Client: The target is the Co2+/Mg2+ efflux protein ApaG from Phycisphaerae, and the binder is an 81-residue miniprotein.
Target sequence: MPRTADNPRPLGSERSTHGLLVAVRPSFLPERSNKDRGVFVFAYHITITNTSDTPARLMARHWIIVDANAKKHVVRGEGVVGQQPRLLPGQSFEYASFCPLPTHWGTMEGAFRFQRDDGSHFNAQVARFYLAAPPDPAPPGPASPAPG
Starting binder, the first baseline: MEELKEFLKEVIEFLREEFPGLEVKWIESEDLDNDYLLGQSDKLSYMFIDIEVDEKGNIEIDVLAMDKKGNYYNYIFEKKK

Modelled complex:
């Protein structure tokens, strides 16, 4: 028999690799989505903190995205949001980006490739996080003008 | 491997009683994380089935789901070696 939890676990993730702590907070963007056309857009906010004692520069990103039909999509690119930030010990970098899916739920995971000043490199892992649009909620409060 | 497959089969049978018609898809993760499954049925909005096996061979399967009415479910199945 399973046990049950009163609160769901968070959809985001957090993982430290080589002293680089990567935390992700996803959210669904209904205003950028179109359910009738099968377009579900999610934001993900990422905070990367260098908890090591040496600087590291973010060079590249690698995403593995899986939709609800188990279709995998891979994204690779240099930097994030047009930047390759160099994080000093204790320093954080924060950014947000968007992931469209053809389904209302799915997953993301990946890595950031970092480089130390001596030219060595490593990957900082992004632990799997979950993308989920809520089921059709009750309509939002009345549009302007107010019903009443 | 074989112990995990047998335990996972038991978990899926339980979930099918709770969510009739449940279909699952196995997702192979790269070397970043454990494999996992996605669950689908007419009554579900989503279902994530995460698998964790520790160094002793203890298995935890953590199921997070929401039905189409917005009710959430979080089942945690454990099997000690």
């Amino acid at each position: 028999m399973p046990r049950t939890a009163d609160n769901p676990r968070p959809l985001g993730s957090e993982r430290s690799t080589h002293g680089l702590l990567v935390a992700v907070r996803p959210s669904f963007l209904p205003e950028r989505s179109n359910k009738d056309r099968g377009v579900f857009v999610f934001a993900y906010h990422i905070t990367i903190t260098n908890t090591s004692d040496t600087p590291a520069r973010l060079m590249a990103r690698h995403w593995i995205i899986v939709d609800a039909n188990a279709k995998k999509h891979v994204v690779r690119g240099e930097g994030v949001v047009g930047q390759q930030p160099r994080l000093l010990p204790g320093q954080s970098f924060e950014y947000a980006s968007f992931c469209p899916l053809p389904t209302h739920w799915g997953t993301m995971e990946g890595a950031f490739r970092f480089q130390r000043d001596d030219g060595s490199h490593f990957n900082a892992q992004v632990a799997r996080f979950y993308l989920a649009a809520p089921p059709d909620p009750a309509p939002p409060g009345p549009a302007s003008p107010a019903p009443g | 491997m074989e112990e995990l497959k047998e335990f996972l089969k038991e978990v899926i049978e339980f979930l099918r009683e709770e969510f009739p018609g449940l279909e699952v898809k196995w997702i192979e993760s790269e070397d970043l994380d454990n494999d996992y499954l996605l669950g689908q049925s007419d009554k579900l909005s989503y279902m994530f089935i995460d698998i964790e096996v520790d160094e002793k061979g203890n298995i935890e399967i953590d199921v997070l789901a929401m039905d189409k009415k917005g009710n959430y479910y979080n089942y945690i199945f454990e099997k000690k070696k």

Consultant: Every structure and every outcome here is computed, a model's estimate of how well the two proteins bind, and nothing has been measured.

Client: The first step pairs S45P with K68Q. The binder's Ser45 makes backbone hydrogen bonds to the target's His104 and Trp105, and its side chain hydrogen-bonds His104 and packs against Pro135. Binder Lys68 only grazes Pro135. Following S45P and K68Q, how does the binder compare with the baseline?

Consultant: It is predicted to bind worse, so the baseline stays. Pro45 keeps the backbone hydrogen bonds but loses the side-chain bond to His104 and the contact with Pro135. Gln68 grazes Pro135 just as Lys68 did. The likely reason is that proline's side chain is nonpolar and cannot replace serine's hydrogen bond.

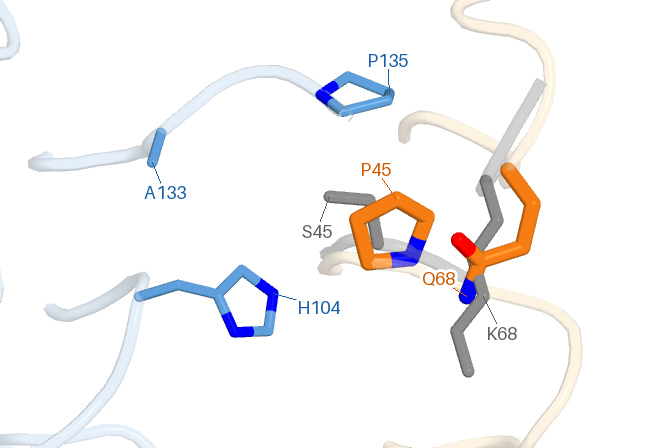
S45P and K68Q on the binder, with the target's His104, Ala133 and Pro135; old side chains are gray, new ones orange and target residues blue. Only one of the repeated predictions is pictured each time, with dashes for its possible hydrogen bonds; a bond that most other predictions lack is treated as absent in the text.

Client: Next come E28D, Y36T and N74D together. Glu28 lies loosely near the target's Lys72. Tyr36 hydrogen-bonds Thr107 and packs on Thr107 and Arg128. Asn74 pairs backbone to backbone with Ala5 and packs on it. Any predicted binding benefit?

Consultant: None; the trio is computed to be a large liability, and the baseline stays. The model no longer settles on a placement for the binder, so there are no new contacts to read. Threonine is much smaller than tyrosine and has no ring, which may contribute, but the three substitutions cannot be separated here.

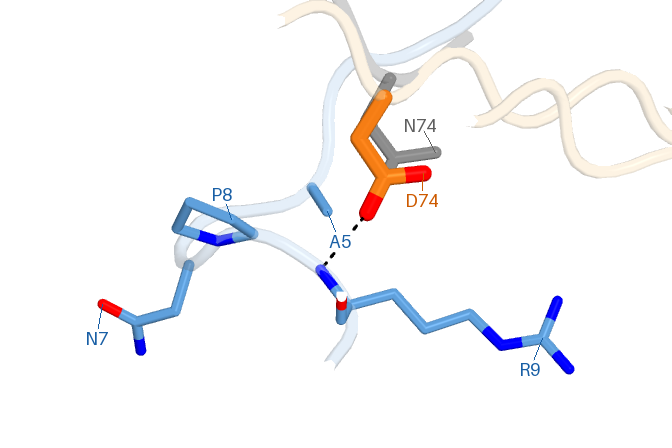
N74D on the binder, beside the target's Ala5, Asn7, Pro8 and Arg9.

Client: Y36T returns, now with D62E. Tyr36 has the Thr107 and Arg128 contacts just described, and Asp62 forms a salt bridge with the target's Arg9. Gain, loss or no change?

Consultant: A large predicted loss, and neither substitution is kept. Thr36 hydrogen-bonds Arg128 but no longer touches Thr107. Glu62 keeps the salt bridge and also packs on Arg9. Nearby, Lys25 loses Ala70, Ser29 loses its hydrogen bond to Glu109, and Glu30 gives up Ile64 while Asp31 picks it up. Since the charge at 62 survives, the smaller side chain at 36 is the likelier culprit, though this step alone doesn't prove it.

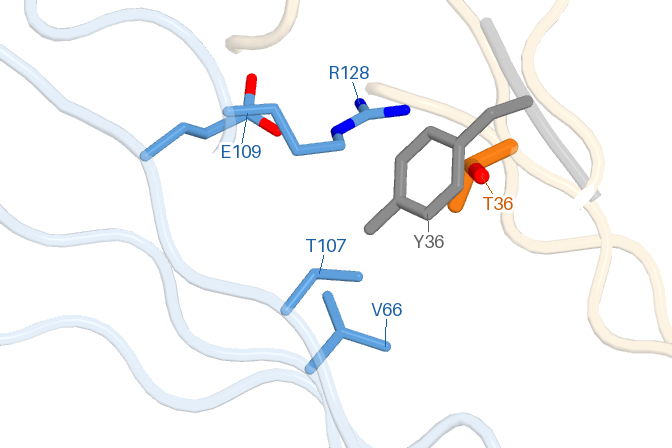
Y36T on the binder, with the target's Val66, Thr107, Glu109 and Arg128.

Client: This step combines F14W, Y75Q and E78Q. Phe14 packs on the target's Met1 and Pro2, Tyr75 packs on Pro2 and Thr4, and Glu78 makes a salt bridge with Arg3. Does the set sacrifice binding strength?

Consultant: No, predicted strength is about the same. That is not an improvement, so the baseline stays. Trp14 covers the same two residues. Gln75 still packs on Pro2 and now hydrogen-bonds Thr4. Gln78 is neutral and loses the salt bridge. Elsewhere, Asp50 gains packing on Tyr130 and Ile76 on Ala5, while Leu32 loses Gly110. Small gains may offset the lost charge pair, but the contacts can't settle that.

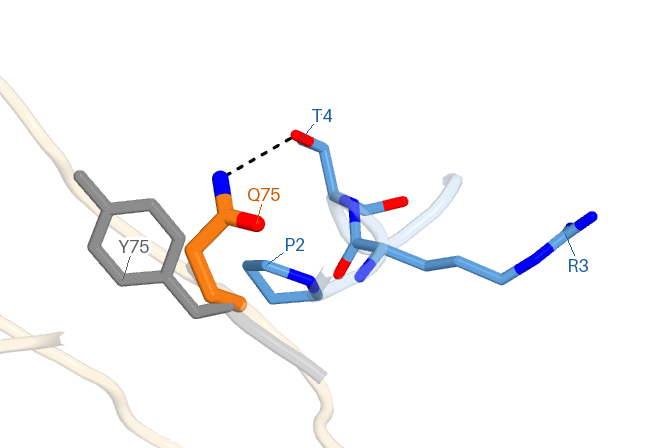
Y75Q on the binder, with the target's Pro2, Arg3 and Thr4.

Client: Now G39E with F48A. Gly39 just brushes the target's Trp105, while Phe48 packs on Trp105, Gly106, Thr107 and Tyr130. Do these weaken or strengthen the binder's grip?

Consultant: They weaken it greatly, according to the model, and the baseline stays. No reliable placement remains to inspect. Alanine is far too small to cover what phenylalanine covers, which probably matters, but the new charge at 39 could also contribute.

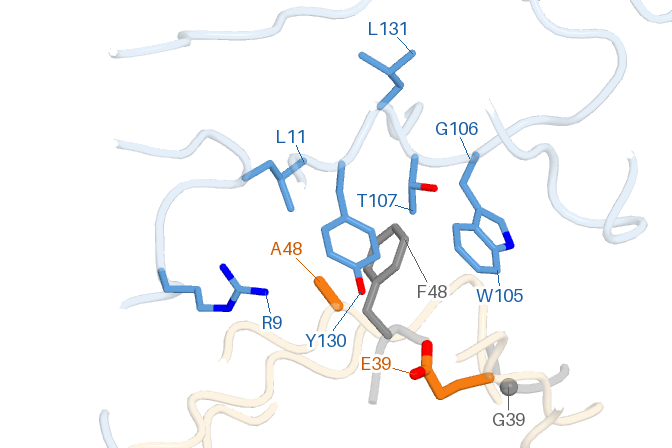
G39E and F48A on the binder, with the target's Arg9, Leu11, Trp105, Gly106, Thr107, Tyr130 and Leu131.

Client: S45P comes back, this time beside Y46L. Ser45 has its bonds to His104 and Trp105 and its packing on Pro135; Tyr46 packs on the target's Trp105 and Ala132. How does this version compare with the baseline?

Consultant: It is expected to bind far worse, and the baseline stays. The binder's position is again too uncertain for contacts to be read. With K68Q, S45P came with a smaller predicted drop, so losing the aromatic ring at 46 may add to the damage. That is an inference across two steps, not a direct test.

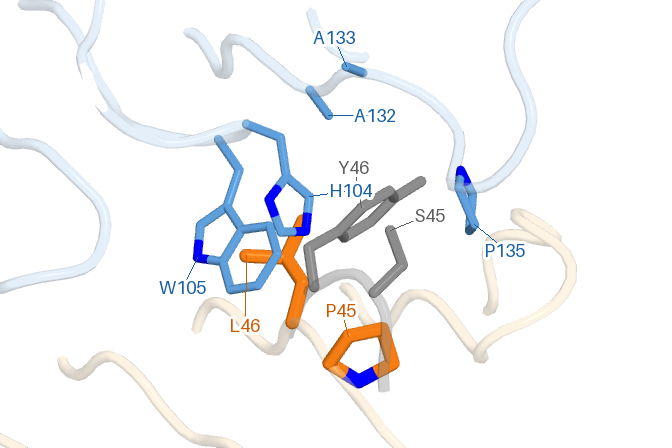
S45P and Y46L on the binder, with the target's His104, Trp105, Ala132, Ala133 and Pro135.

Client: K25E, F48T and E78H form the next step. Lys25 packs on the target's Ala70, Phe48 on Trp105, Gly106, Thr107 and Tyr130, and Glu78 pairs with Arg3. Is any benefit predicted?

Consultant: No, the combination is modelled as a severe liability, and none of it is carried forward. There is no dependable pose. Threonine, like alanine, is much smaller than phenylalanine, so reduced coverage at 48 is a plausible cause. The changes at 25 and 78 remain possible contributors.

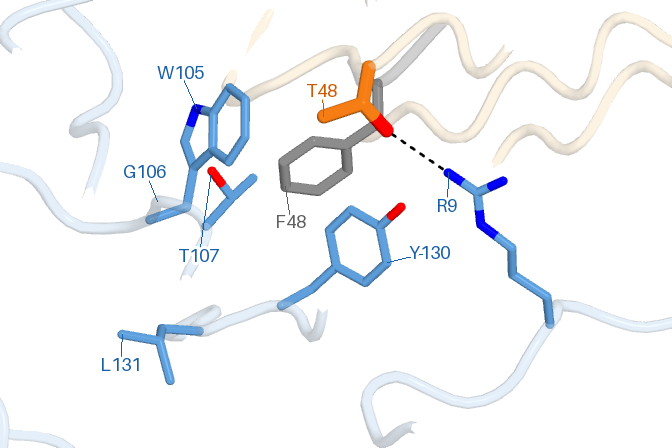
F48T on the binder, with the target's Arg9, Trp105, Gly106, Thr107, Tyr130 and Leu131.

Client: Then K25M, I27V and D67Q. Lys25 packs on the target's Ala70, Ile27 on Val66 and Ala70, and the binder's Asp67 grazes Pro135. Gain, loss or no change?

Consultant: Loss, and a large one by prediction; the baseline stays. Met25 shifts to Asn69, Val27 keeps Val66 but drops Ala70, and Gln67 still grazes Pro135. Asn74 even gains a side-chain hydrogen bond to the backbone of Arg9. These modest shifts don't explain so large a drop.

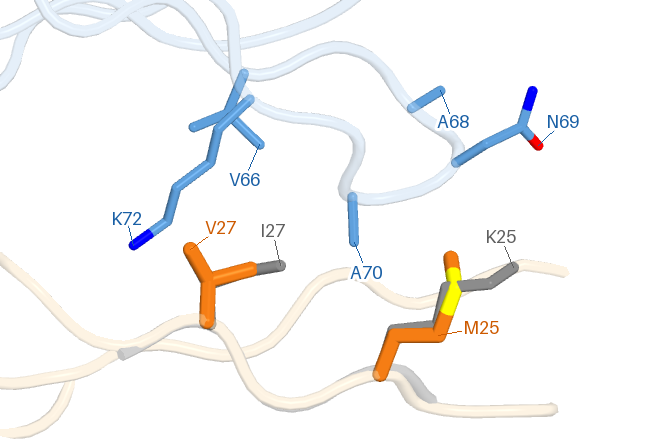
K25M and I27V on the binder, with the target's Val66, Ala68, Asn69, Ala70 and Lys72.

Client: Y36E, G39L and S45Y are next. Tyr36 bonds to Thr107 and packs on it and Arg128; Gly39 brushes Trp105; Ser45 bonds to His104 and Trp105 and packs on Pro135. Is binding strength sacrificed?

Consultant: Yes, heavily, in the model's estimate, so the baseline stays. Yet the new residues make many contacts. Glu36 bonds to Thr107 and forms a salt bridge with Arg128, but sits close to the target's Glu109. Tyr45 keeps the backbone bonds, packs on His104, Ala133, Pro134 and Pro135, and bonds to the backbone of Ala133 and Pro134. Leu39 merely brushes Trp105. Meanwhile Ser29 loses Glu109, Glu30 loses Ile64 and Asp33 loses Arg128. Repulsion between Glu36 and Glu109 may be part of the cost; a longer contact list evidently doesn't guarantee a better prediction.

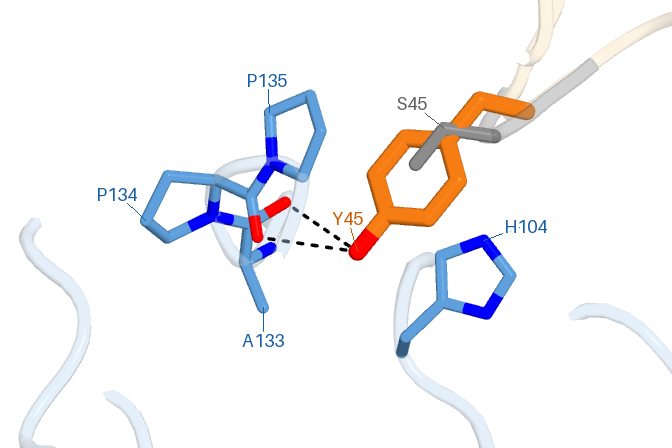
S45Y on the binder, with the target's His104, Ala133, Pro134 and Pro135.

Client: Two histidines now: F14H and Y46H. Phe14 packs on the target's Met1 and Pro2, and Tyr46 on Trp105 and Ala132. Weaker or stronger grip?

Consultant: Neither; the predicted grip is essentially unchanged, and the baseline stays. His14 keeps Pro2 but not Met1, and His46 still packs on both Trp105 and Ala132. Tyr75 loses Pro2, while Asp50 gains packing on Tyr130. Histidine is also aromatic, which may be why it serves at 46.

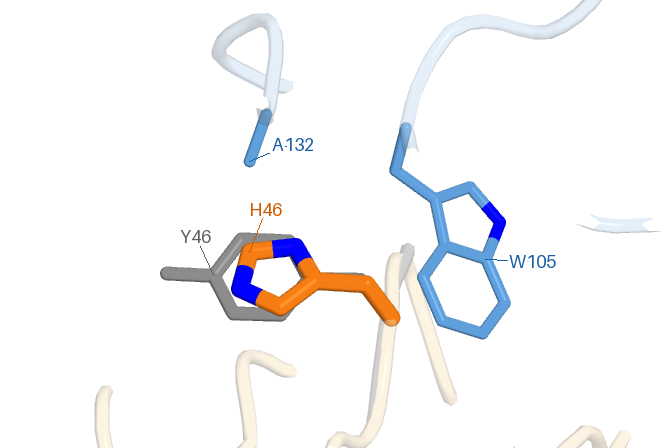
Y46H on the binder, with the target's Trp105 and Ala132.

Client: Consider K25L, S45Y and M47Y. Lys25 packs on the target's Ala70, Ser45 has its His104, Trp105 and Pro135 contacts, and Met47 lightly touches Trp105. How does the result compare with the baseline?

Consultant: The binder is predicted to bind far worse, and the baseline stays. The model finds no trustworthy placement. Two large tyrosines on one strand may be hard to fit, but nothing here separates them from the loss of lysine's charge at 25.

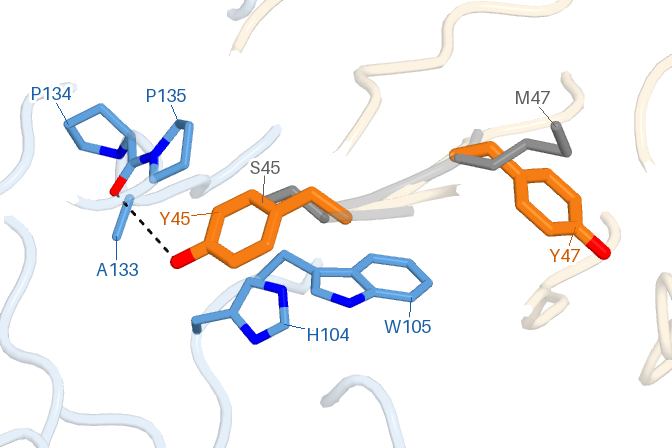
S45Y and M47Y on the binder, with the target's His104, Trp105, Ala133, Pro134 and Pro135.

Client: D31L and Y36Q make up this step. Asp31 has no steady contact with the target, and Tyr36 hydrogen-bonds Thr107 while packing on Thr107 and Arg128. Any benefit?

Consultant: Yes, a plain predicted benefit; both substitutions are carried forward in a new baseline. Leu31 packs on the target's His62, Ile64 and Gly110, and its backbone hydrogen-bonds Gln125. Gln36 keeps all of Tyr36's listed contacts. Leu32 gains Ala127 and Arg128 but loses Gly110, while Glu30 loses Ile64 and Asp33 loses Arg128. Replacing an idle charge with a nonpolar side chain probably helps, though the two changes were tested only together.

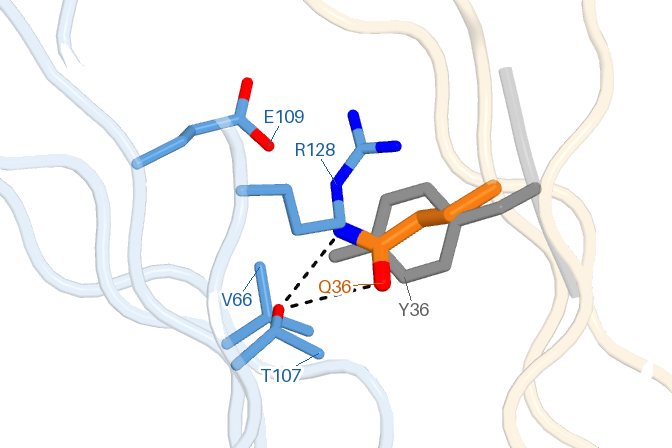
Y36Q on the binder, with the target's Val66, Thr107, Glu109 and Arg128.

Client: From that new baseline, I27Q, L32F and Q36E. Ile27 packs on the target's Val66 and Ala70, Leu32 on Glu109, Gln125, Ala127 and Arg128, and Gln36 on Thr107 and Arg128, with a bond to Thr107. Gain, loss or no change?

Consultant: A large loss is predicted, and the baseline stays. No firm pose survives. Putting polar glutamine where isoleucine meets nonpolar Val66 and Ala70 is one likely problem; the bulkier ring at 32 and the charge at 36 are others, and they can't be ranked.

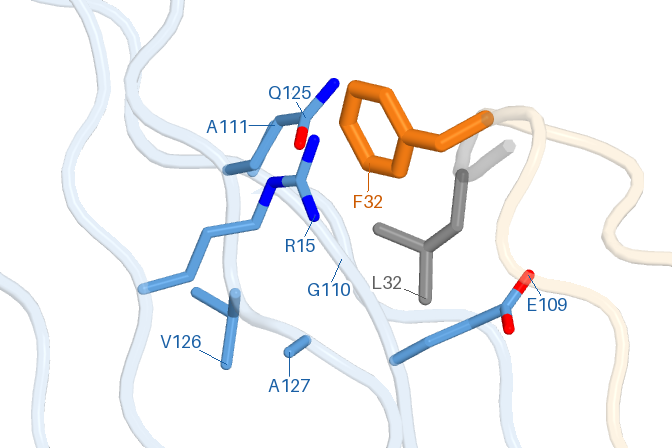
L32F on the binder, with the target's Arg15, Glu109, Gly110, Ala111, Gln125, Val126 and Ala127.

Client: L31E with M66P. Leu31 packs on the target's His62, Ile64 and Gly110, with a backbone bond to Gln125; Met66 packs on Pro135. Is strength given up?

Consultant: Yes, a great deal of it is expected to go, and the baseline stays. Glu31 makes only slight contact with Ile64 and Lys72, and Pro66 has no steady contact. Ser29 loses Glu109, and Leu32 trades Gln125 and Ala127 for Ile64. A charged side chain is a poor substitute for leucine's nonpolar packing, a reading that fits D31L too, though M66P may share the blame.

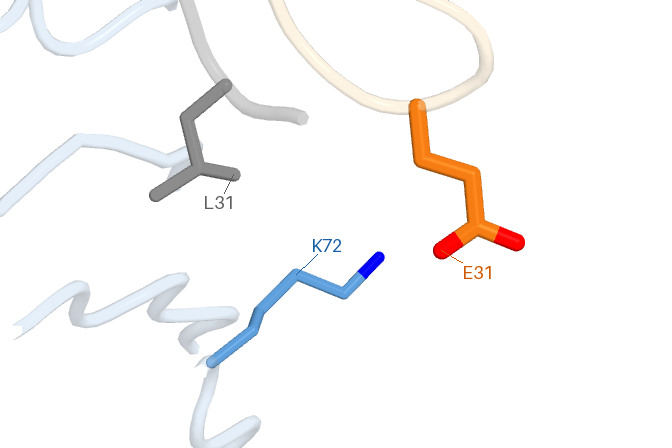
L31E on the binder, with the old binder laid onto the new pose and the target's Lys72 drawn.

Client: The next trio is I27V, Q40E and D62E. Ile27 packs on the target's Val66 and Ala70. Gln40 bonds to the backbone of Ala68 and packs on Trp105. Asp62 packs on Arg9 and forms a salt bridge with it. Do these weaken or strengthen the grip?

Consultant: Neither, by the model's reckoning; the grip is about the same and the baseline stays. Val27 keeps Val66 and Ala70 and adds Lys72. Glu40 only skims Ala68 and Trp105, its bond gone. Glu62 keeps the salt bridge, but Asp50 loses its own with Arg9, and Leu31 loses its bond to Gln125. Valine is nonpolar like isoleucine, which probably explains why it is tolerated.

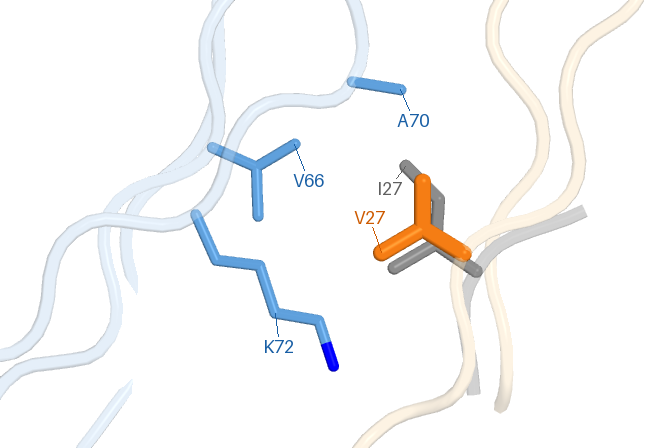
I27V on the binder, with the target's Val66, Ala70 and Lys72.

Client: L32N and D62Y together. Leu32 packs on the target's Glu109, Gln125, Ala127 and Arg128, and Asp62 pairs with Arg9. How does this compare with the baseline?

Consultant: Binding is predicted to be worse, and the baseline stays. Asn32 bonds to the backbone of Gly110 but packs only on Gln125. Tyr62 packs on Arg9 and bonds to its backbone, without the salt bridge. Leu31 loses His62 and Gln125, and Ser29 loses Glu109. Less nonpolar packing at 32 and a missing negative charge at 62 both fit the drop.

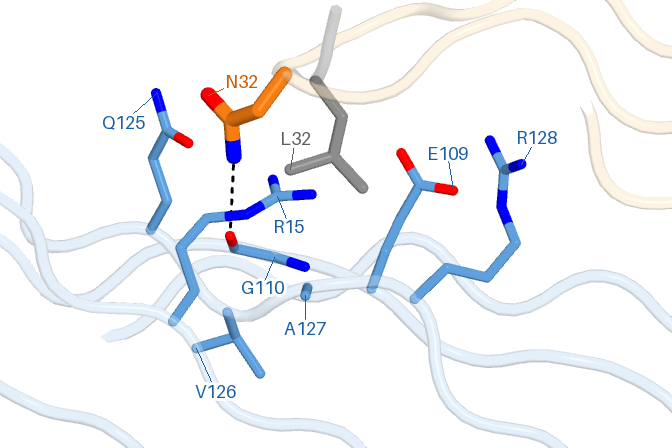
L32N on the binder, with the target's Arg15, Glu109, Gly110, Gln125, Val126, Ala127 and Arg128.

Client: Now F14Y, S45N and D62E. Phe14 packs on the target's Met1. Ser45 has backbone bonds to His104 and Trp105 and a side-chain bond to His104. Asp62 packs on and pairs with Arg9. Any predicted benefit?

Consultant: Yes, a plain one, and all three substitutions enter the new baseline. Asn45 keeps the side-chain bond to His104, adds one to the backbone of Ala133, and packs on Pro135; its backbone keeps His104 but loses Trp105. Tyr14 packs on Pro2 instead of Met1. Glu62 holds its salt bridge, though Asp50 loses its own with Arg9. Asparagine's polar side chain may suit this spot, but the benefit belongs to the trio as tested.

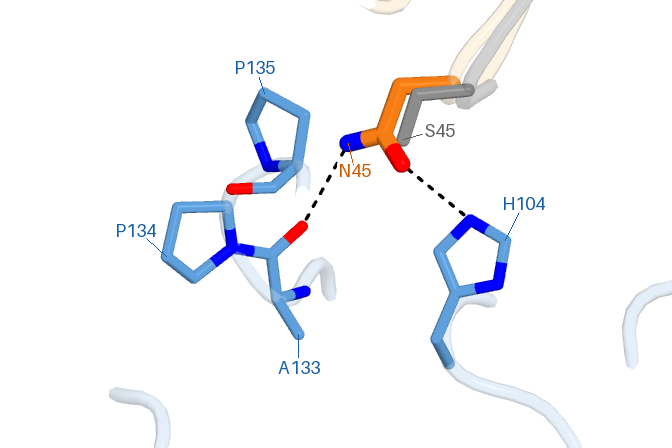
S45N on the binder, with the target's His104, Ala133, Pro134 and Pro135.

Client: And M66Q, Y72K and N74Q? Met66 packs on the target's Pro135. Tyr72 packs on Pro8 and bonds to the backbone of Arg9. Asn74 pairs with Ala5's backbone and packs on Ala5. Gain, loss or no change?

Consultant: No real change is predicted, so the baseline stays. Gln66 still packs on Pro135. Lys72 keeps Pro8 but loses the bond to Arg9, while Gln74 keeps its Ala5 contacts, adds packing on Pro8 and Arg9, and bonds to Arg9's backbone. Glu52 gains a salt bridge with Arg15, and Leu31 loses Gln125. Gln74 may make up for what Lys72 gives away.

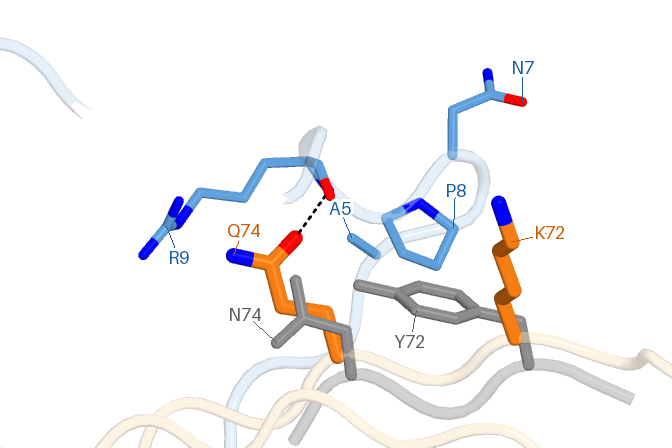
Y72K and N74Q on the binder, with the target's Ala5, Asn7, Pro8 and Arg9.

Client: Which design finishes best?

Consultant: The baseline carrying D31L, Y36Q, F14Y, S45N and D62E, which is predicted to bind far better than the starting binder.
Best design: MEELKEFLKEVIEYLREEFPGLEVKWIESELLDNDQLLGQSDKLNYMFIDIEVDEKGNIEIEVLAMDKKGNYYNYIFEKKK

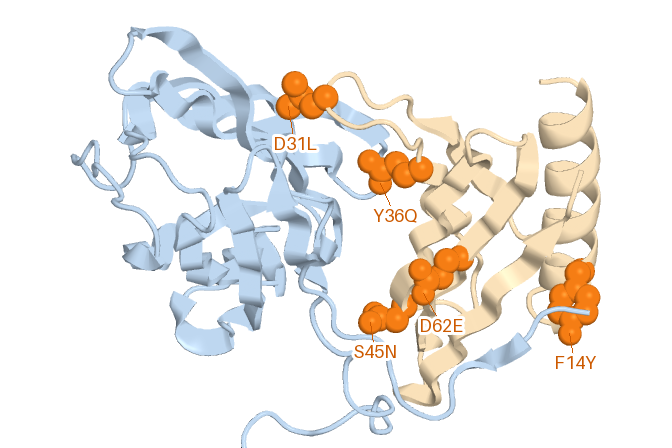
The whole final complex, with the target in pale blue, the binder in pale orange, and the side chains that differ from the start as orange spheres.

Client: What does this target want from a binder?

Consultant: The predictions favor nonpolar side chains at 27, 31 and 32, facing the target's Val66, Ile64 and Ala127 region. Valine can stand in for isoleucine at 27, whereas steps placing a polar or charged residue at any of these three do worse. At 48, they favor keeping phenylalanine against Trp105 and Tyr130; both steps that shrink it fare far worse, always with other changes present. At 46, tyrosine or histidine serves, while leucine appears only in a failing pair.

Position 45 seems to want a modest polar side chain near His104: asparagine appears in an improving step, proline and tyrosine only in losing ones. At 36, glutamine keeps the Thr107 contact, while threonine and glutamate appear only in large losses. Glutamate also risks repulsion from the target's Glu109.

A negative charge at 62 suits Arg9, and aspartate and glutamate both supply it. The edge formed by 14, 72, 74 and 75 looks more forgiving, although N74D sits in a poor combination. Lys25 is best left alone for now, since every step changing it loses badly, but never by itself. Because all these substitutions were tested in groups, each lesson is a lead to test singly, not a settled rule.